# Substitutions in a minibinder against RecX

A phenylalanine on a helix of the regulatory protein RecX, from Alphaproteobacteria, offered its aromatic ring to a 72-residue minibinder. The structures and binding outcomes described here were all computed predictions, and none was measured.

Target sequence: MTTKTSEPPVGERSVVSPSADKIKKRLTNKALHYLGRYATTSAQLEAVLRKFAGRKLEQADPIMLDQGIKDVIESCIRLGYIDDTAFIRSQFRQGLRRGHSQKRILLKLAQKGISRDLALAVLQESDDDIGPDEQSELAAALIYARKKSVGPFACPPPSCPEDRQKHMGRLARNGFSFDVVRKVMDLSSSEDADILLDAVYPHR

Starting binder: SDEDDKEMEEAFSGKVEDYNDHLRKFYEYQKKLFKEYKKYLKEKKGLSEEEIKKKSKKFLKSLKEIFDAFTE

Backbone model:
């Protein structure tokens, strides 16, 4: 459509304010360009659009700008380009299977603009296969412990109080809850730990 | 003992009164571990009182670090 064809003299265009339609069109183009490259959340896209506006839409009416951003984000959600619920569920499922604690996953989601309360609400409404329950966190801790040779997976297993504290500390610093860490450390053998893992994540 | 309780409170900077029920239960567990460790050291042959004190202090520092990691 119409493009910038020439540079106007300085001062003659210092007060030109773009229309609501032009604002929305420019925000839409930025959003689509970003979404073509990055999986994202609505909060991250909003931050991207606000940064873009601060650089490229300095003359825009702030009320029109805020409404344009809201409209573009709503459109992206309606069209399925953004789905915060699906993003939260996917991140949680992947993180647990990689041996990340629920605390670590929630912190990562917070860095992407998803509050703890929102993430927990989404997970609470999901199927029982996905959620912040003790069984899922225990499985993640066992995956971590196997990977790092901690607790029942250490050779030799910790037997004295000092060694037990070192192993507990490793799990604690990785964000696992006290109740989960205690259960990992109380397992008698790596075989018992593997039985618990197979109950949560059967091979297939 | 009262002595062990004082050591725990000094290491935790006297903030135990502010703990909710969950943190208080965890603090009591840490205190139990400390008392069991001191008993373990005293029953272990060949350790002087200074060695027991040094090991106890190091272990208590570890308990505090783990407590802080859980309560972040």
């Amino acid at each position: 459509m119409t493009t910038k064809t020439s540079e106007p003299p300085v001062g003659e265009r210092s007060v030109v304010s773009p229309s609501a339609d032009k604002i929305k069109k420019r925000l839409t183009n930025k959003a689509l360009h970003y979404l073509g490259r990055y999986a994202t959340t609505s909060a991250q896209l909003e931050a991207v659009l606000r940064k873009f506006a601060g650089r490229k839409l300095e003359q825009a009416d702030p009320i029109m700008l805020d409404q344009g951003i809201k409209d573009v984000i709503e459109s992206c959600i309606r069209l399925g380009y953004i789905d915060d619920t699906a993003f939260i569920r996917s991140q949680f499922r992947q993180g647990l299977r990689r041996g990340h604690s629920q605390k670590r996953i929630l912190l990562k989601l917070a860095q992407k603009g998803i509050s703890r309360d929102l993430a927990l609400a989404v997970l609470q409404e999901s199927d029982d296969d996905i959620g912040p329950d003790e069984q899922s966190e225990l499985a993640a801790a066992l995956i971590y412990a196997r990977k790092k040779s901690v607790g029942p997976f250490a050779c030799p297993p910790p037997s004295c109080p000092e060694d037990r504290q070192k192993h507990m500390g490793r799990l604690a610093r990785n964000g696992f809850s006290f109740d989960v860490v205690r259960k990992v450390m109380d397992l008698s053998s790596s075989e018992d730990a593997d039985i618990l893992l197979d109950a949560v994540y059967p091979h297939r | 003992s009262d002595e062990d309780d004082k050591e725990m409170e000094e290491a935790f900077s006297g903030k135990v009164e502010d703990y909710n029920d969950h943190l208080r239960k965890f603090y009591e567990y840490q205190k139990k571990l400390f008392k069991e460790y001191k008993k373990y050291l005293k029953e272990k042959k060949g350790l002087s009182e200074e060695e027991i004190k040094k090991k106890s202090k190091k272990f208590l520092k570890s308990l505090k670090e783990i407590f802080d990691a859980f309560t972040e």

That phenylalanine, target F178, lay in a largely nonpolar patch with A172 and V181, while target P161, E162 and Q165 formed a more polar one. The binder reached both with its second and third helices. Each trial made substitutions in the template, meaning the best binder so far.

1. F59->V, in helix 3, was disfavored by the calculation. The phenylalanine had rested against target P161 and Q165, and with valine the binder could not be placed reliably. A short, branched side chain probably could not cover the same surface.

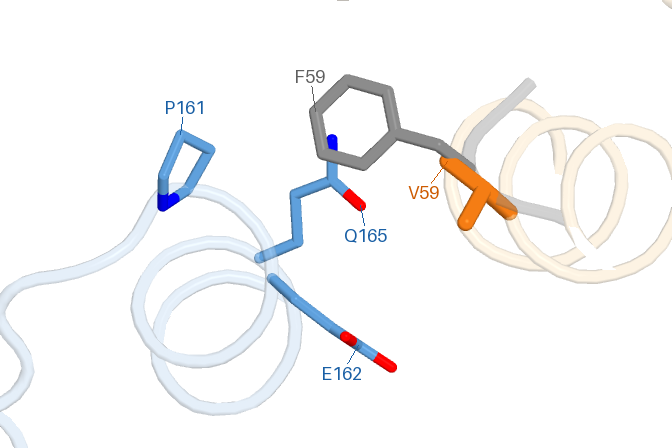
F59->V beside target P161, E162 and Q165, with the old side chain gray, the new one orange and target residues blue. These views use one predicted model apiece and draw its polar contacts as dashes; the discussion ignores those that don't recur across predictions.

2. F26->I with Y37->H, both in helix 2, was expected to give a weaker binder. Binder F26 had touched target F178, while Y37 had lain against target P161 and E162 and hydrogen-bonded to the latter. The variant had no dependable binding geometry, and the effects of the two substitutions could not be separated.

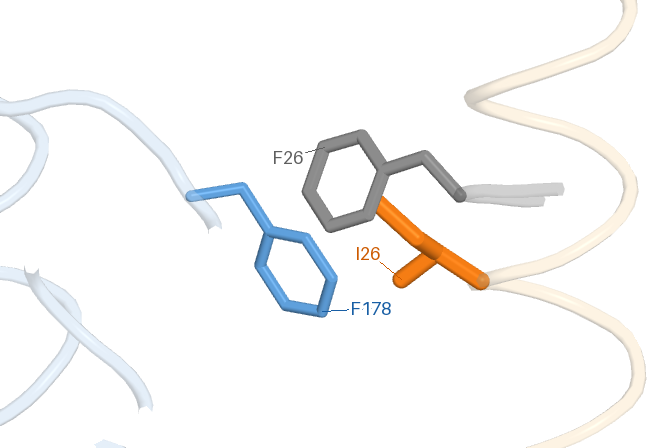
F26->I near target F178, with the variant overlaid on the template's pose.

3. S62->H, in helix 3, left the prediction about the same. Serine had only grazed target Q165, whereas histidine leaned on it and made a hydrogen bond. Binder Y29 also reached target M168. The added contacts brought no evident benefit, and S62 stayed.

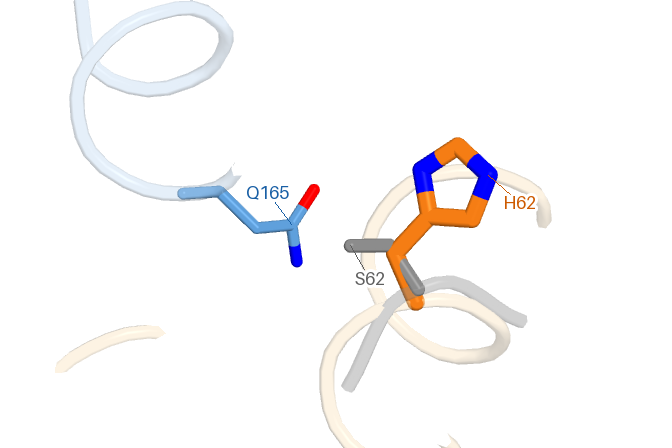
S62->H beside target Q165.

4. F26->Y with F70->Y was neither favored nor disfavored. Binder position 26 still met target F178. In helix 3, Y70 kept the contacts with target A172, S177 and F178, lost V181, and traded packing against F176 for a hydrogen bond to its backbone. Both rings apparently had room for a hydroxyl, but the template was unchanged.

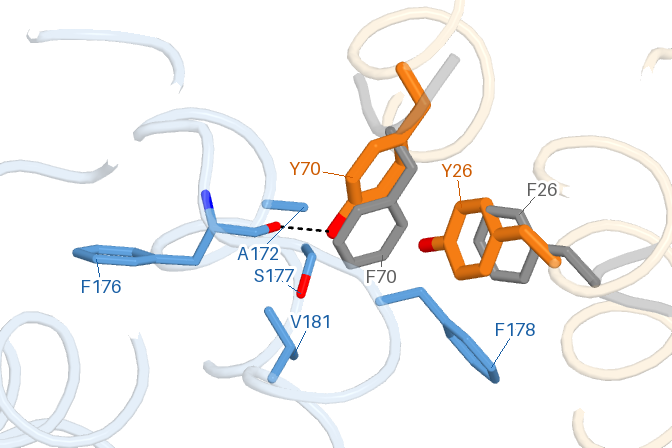
F70->Y and F26->Y with target A172, F176, S177, F178 and V181.

5. I66->T, in helix 3, was favored by the calculation and entered the template. Isoleucine had lain against target Q165 and G169. Threonine kept the G169 contact and hydrogen-bonded to Q165, suggesting that a small polar group suited the glutamine's amide better than plain hydrocarbon. Binder Y29, Y40 and F59 also gained contacts with target M168, C160 and E162, respectively.

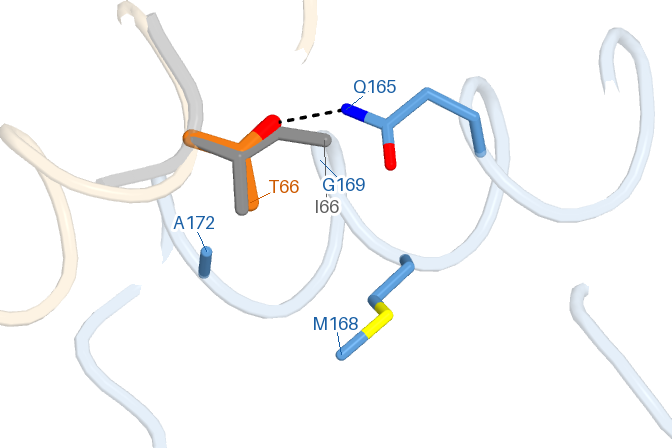
I66->T among target Q165, M168, G169 and A172.

6. The variant carrying F59->E and E72->D was expected to be a much weaker binder. Binder F59 had covered target P161, E162 and Q165, while the terminal E72 had scarcely reached target K103. No trustworthy complex emerged. Replacing a ring with a negative charge beside target E162 was the likelier cause, though this trial did not isolate it.

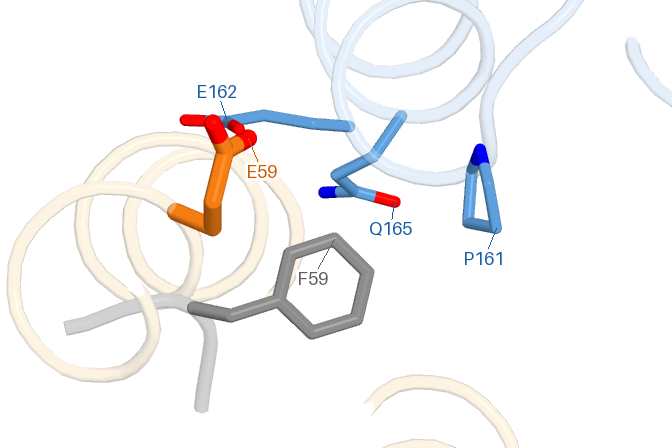
F59->E near target P161, E162 and Q165, superimposed on the template's pose.

7. L33->E, in helix 2, made little difference to the calculation and was not kept. Leucine had brushed target R164, Q165 and M168, and glutamate formed a salt bridge with R164. Binder Q30 gained a hydrogen bond to target Q165, but binder S62 lost its bonds to that residue. Such losses, and the cost of drawing a charge out of water, may have offset the gains.

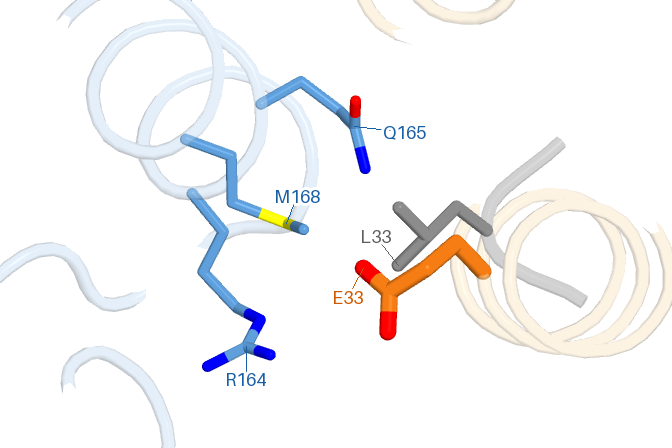
L33->E beside target R164, Q165 and M168.

8. Q30->R with F70->A was strongly disfavored. Binder Q30, in helix 2, had made only glancing contact with target Q165, but F70 had nestled among target A172, F176, S177, F178 and V181. The variant found no convincing placement. Alanine probably left that patch uncovered, although the arginine may also have contributed.

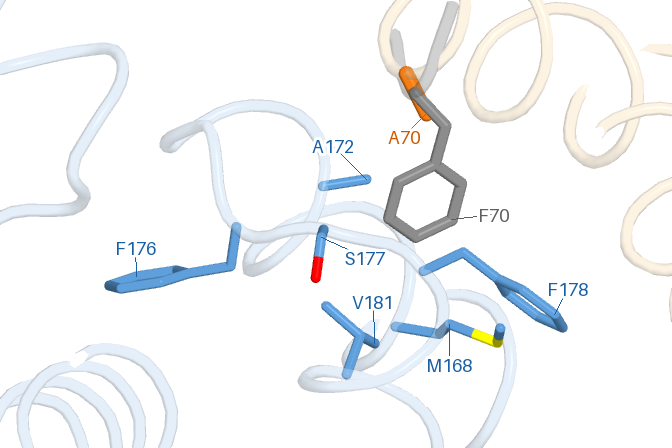
F70->A overlaid on the template's pose, with target M168, A172, F176, S177, F178 and V181.

9. Y37->F was expected to make a stronger binder and was carried forward. Removing the hydroxyl cost a hydrogen bond to target E162, but the ring now rested on both P161 and E162, and binder L33 settled against target P161 and Q165. The closer packing seemed to be worth more than the bond.

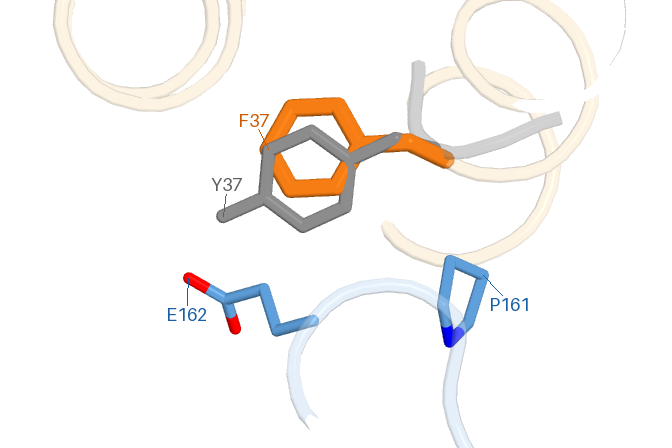
Y37->F beside target P161 and E162.

10. N20->S left predicted binding essentially unchanged and was set aside. Neither side chain at this loop position made lasting contact with the target. Binder F70 lost its contact with target F176, at no apparent cost.

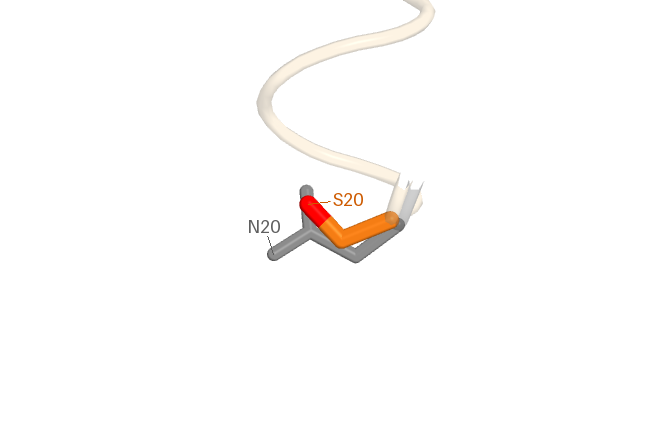
N20->S, with no target residue near enough to be drawn.

11. S13->G with F26->I was strongly favored, and both joined the template. Binder position 13, in a loop, had no steady target contact before or after. F26 had touched target M168 and F178, whereas isoleucine touched only F178. Other contacts also fell away, including that of binder F37 with target P161, so the contacts did not explain the gain, and neither substitution could take sole credit. The result did cast suspicion on Y37->H in trial 2, although the template had differed then.

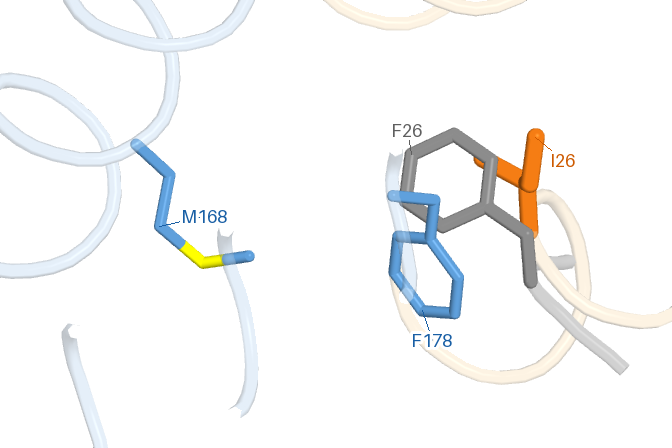
F26->I beside target M168 and F178.

12. F37->I with F70->M was expected to yield a far weaker binder. Isoleucine touched target P161 as well as E162, while methionine held target A172, F178 and V181 but lost S177. Binder F59 also slipped off target Q165. Two flat rings had been removed together, and either loss might have loosened the fit.

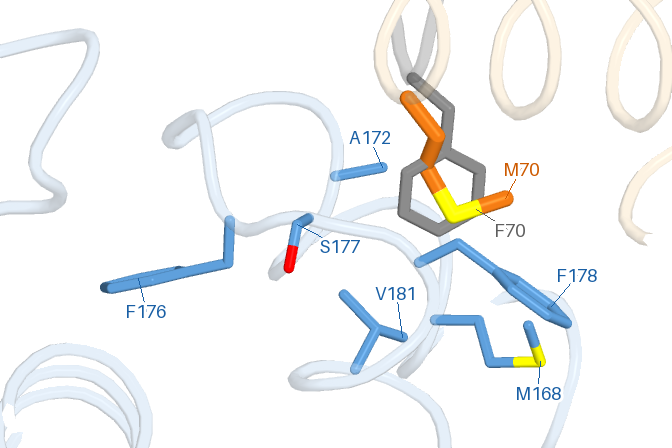
F70->M among target M168, A172, F176, S177, F178 and V181.

13. The calculation heavily disfavored F59->N with F70->M. Binder F59 had covered the patch around target P161, and F70 the patch around F178. Without them, the binder's position was uncertain. Packing had plausibly suffered at both places, in unknown proportions.

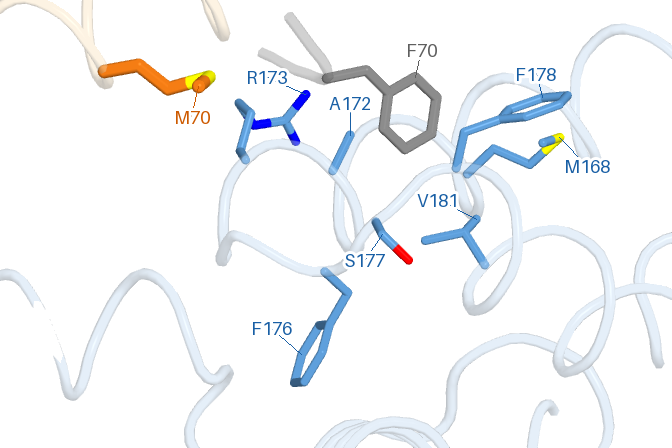
F70->M superimposed on the template's pose, with target residues including A172, F176, S177, F178 and V181.

14. I26->Y was disfavored. Both side chains touched target F178, and binder F37 and S62 even regained contacts, so the contacts gave no clear reason. Because G13 remained, this trial isolated position 26 and suggested that a compact aliphatic group fitted there better than tyrosine's larger ring.

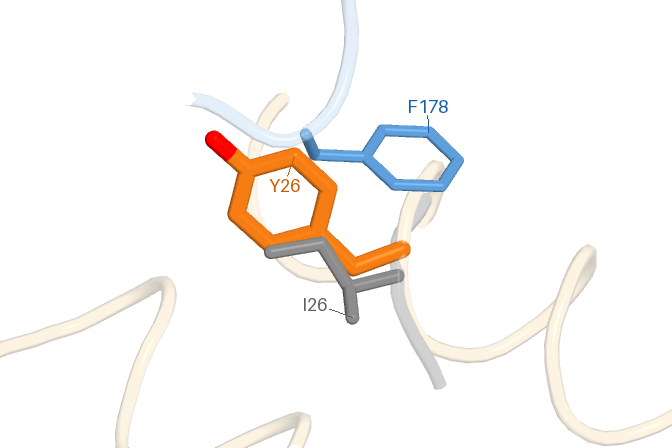
I26->Y beside target F178.

15. With F70->V, the design was expected to be a weaker binder. Valine reached target A172 and F178 but not S177 or V181. Binder K25 lost its contact with target F178 and its salt bridge to D179, and binder Y29 lost a hydrogen bond to target R164. A new salt bridge from binder K55 to target E162 apparently could not make up for the thinner coverage.

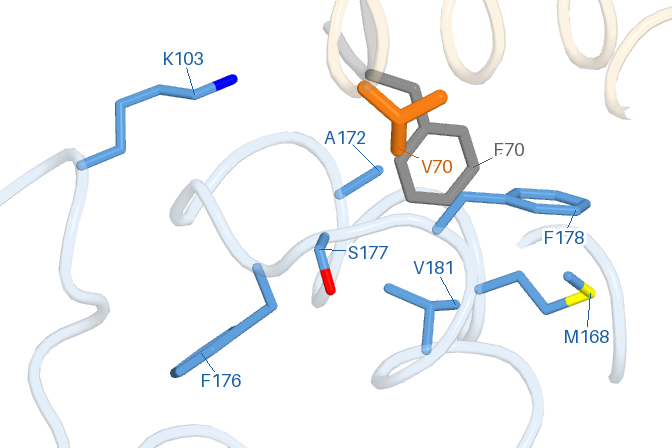
F70->V with target K103, M168, A172, F176, S177, F178 and V181.

16. F70->Y came out about level with the template and was not adopted. Tyrosine preserved the contacts with target A172, S177, F178 and V181, though others shifted elsewhere. Together with trials 4 and 15, this suggested that a large ring mattered here, with or without a hydroxyl.

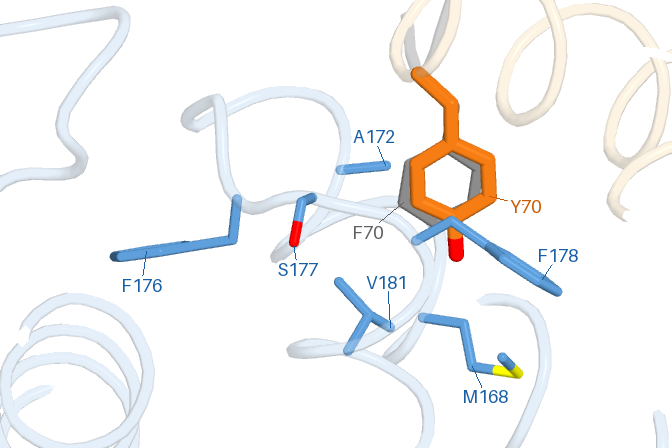
F70->Y among target M168, A172, F176, S177, F178 and V181.

17. E72->D was neither favored nor disfavored, so E72 remained. Glutamate had only skimmed target K103, whereas aspartate formed a salt bridge with it. An ion pair at a presumably mobile, water-exposed chain end may have been worth little.

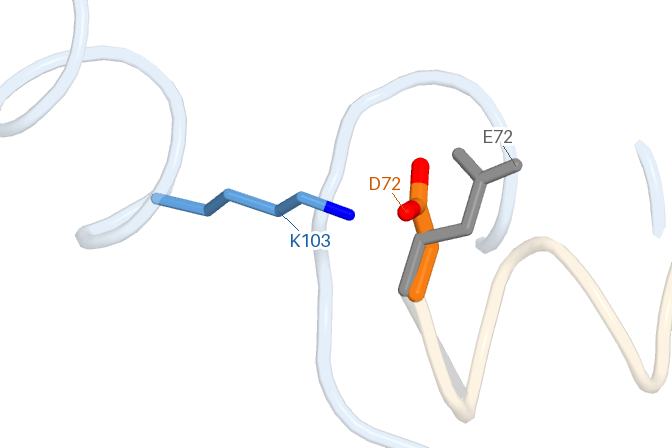
E72->D beside target K103.

The best design came from trial 11. It carried S13->G, F26->I, Y37->F and I66->T, and was expected to be a much stronger binder than the start.

Final binder: SDEDDKEMEEAFGGKVEDYNDHLRKIYEYQKKLFKEFKKYLKEKKGLSEEEIKKKSKKFLKSLKETFDAFTE

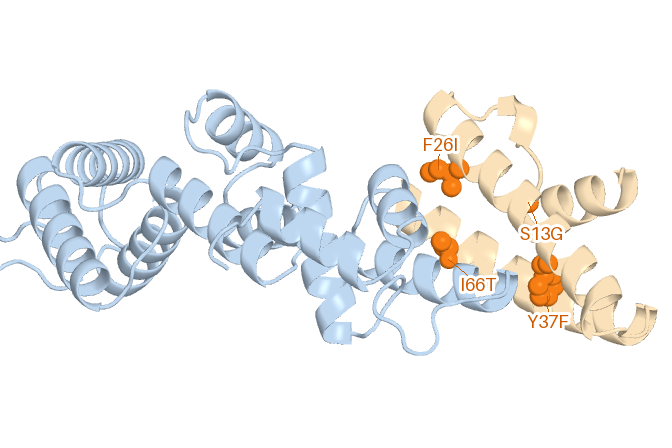
The final complex, with the target pale blue, the binder pale orange and the side chains that differ from the start as orange spheres.

For this target, the predictions favored an aromatic ring on each patch: phenylalanine at binder position 59, over target P161, E162 and Q165, and phenylalanine or tyrosine at 70, against target A172, S177, F178 and V181. They preferred threonine to isoleucine at 66, where it hydrogen-bonded to target Q165, phenylalanine to tyrosine at 37, and isoleucine to tyrosine at 26, beside target F178. Glycine at 13 was never tested alone. Binder K25, Y29, L33, Y40, S62, L63 and A69 completed the modelled interface.

The predictions argued against shrinking position 59 or 70, and every paired substitution that took the ring from either was strongly disfavored. Extra hydrogen bonds or salt bridges from binder positions 33, 62 and 72 brought no computed advantage.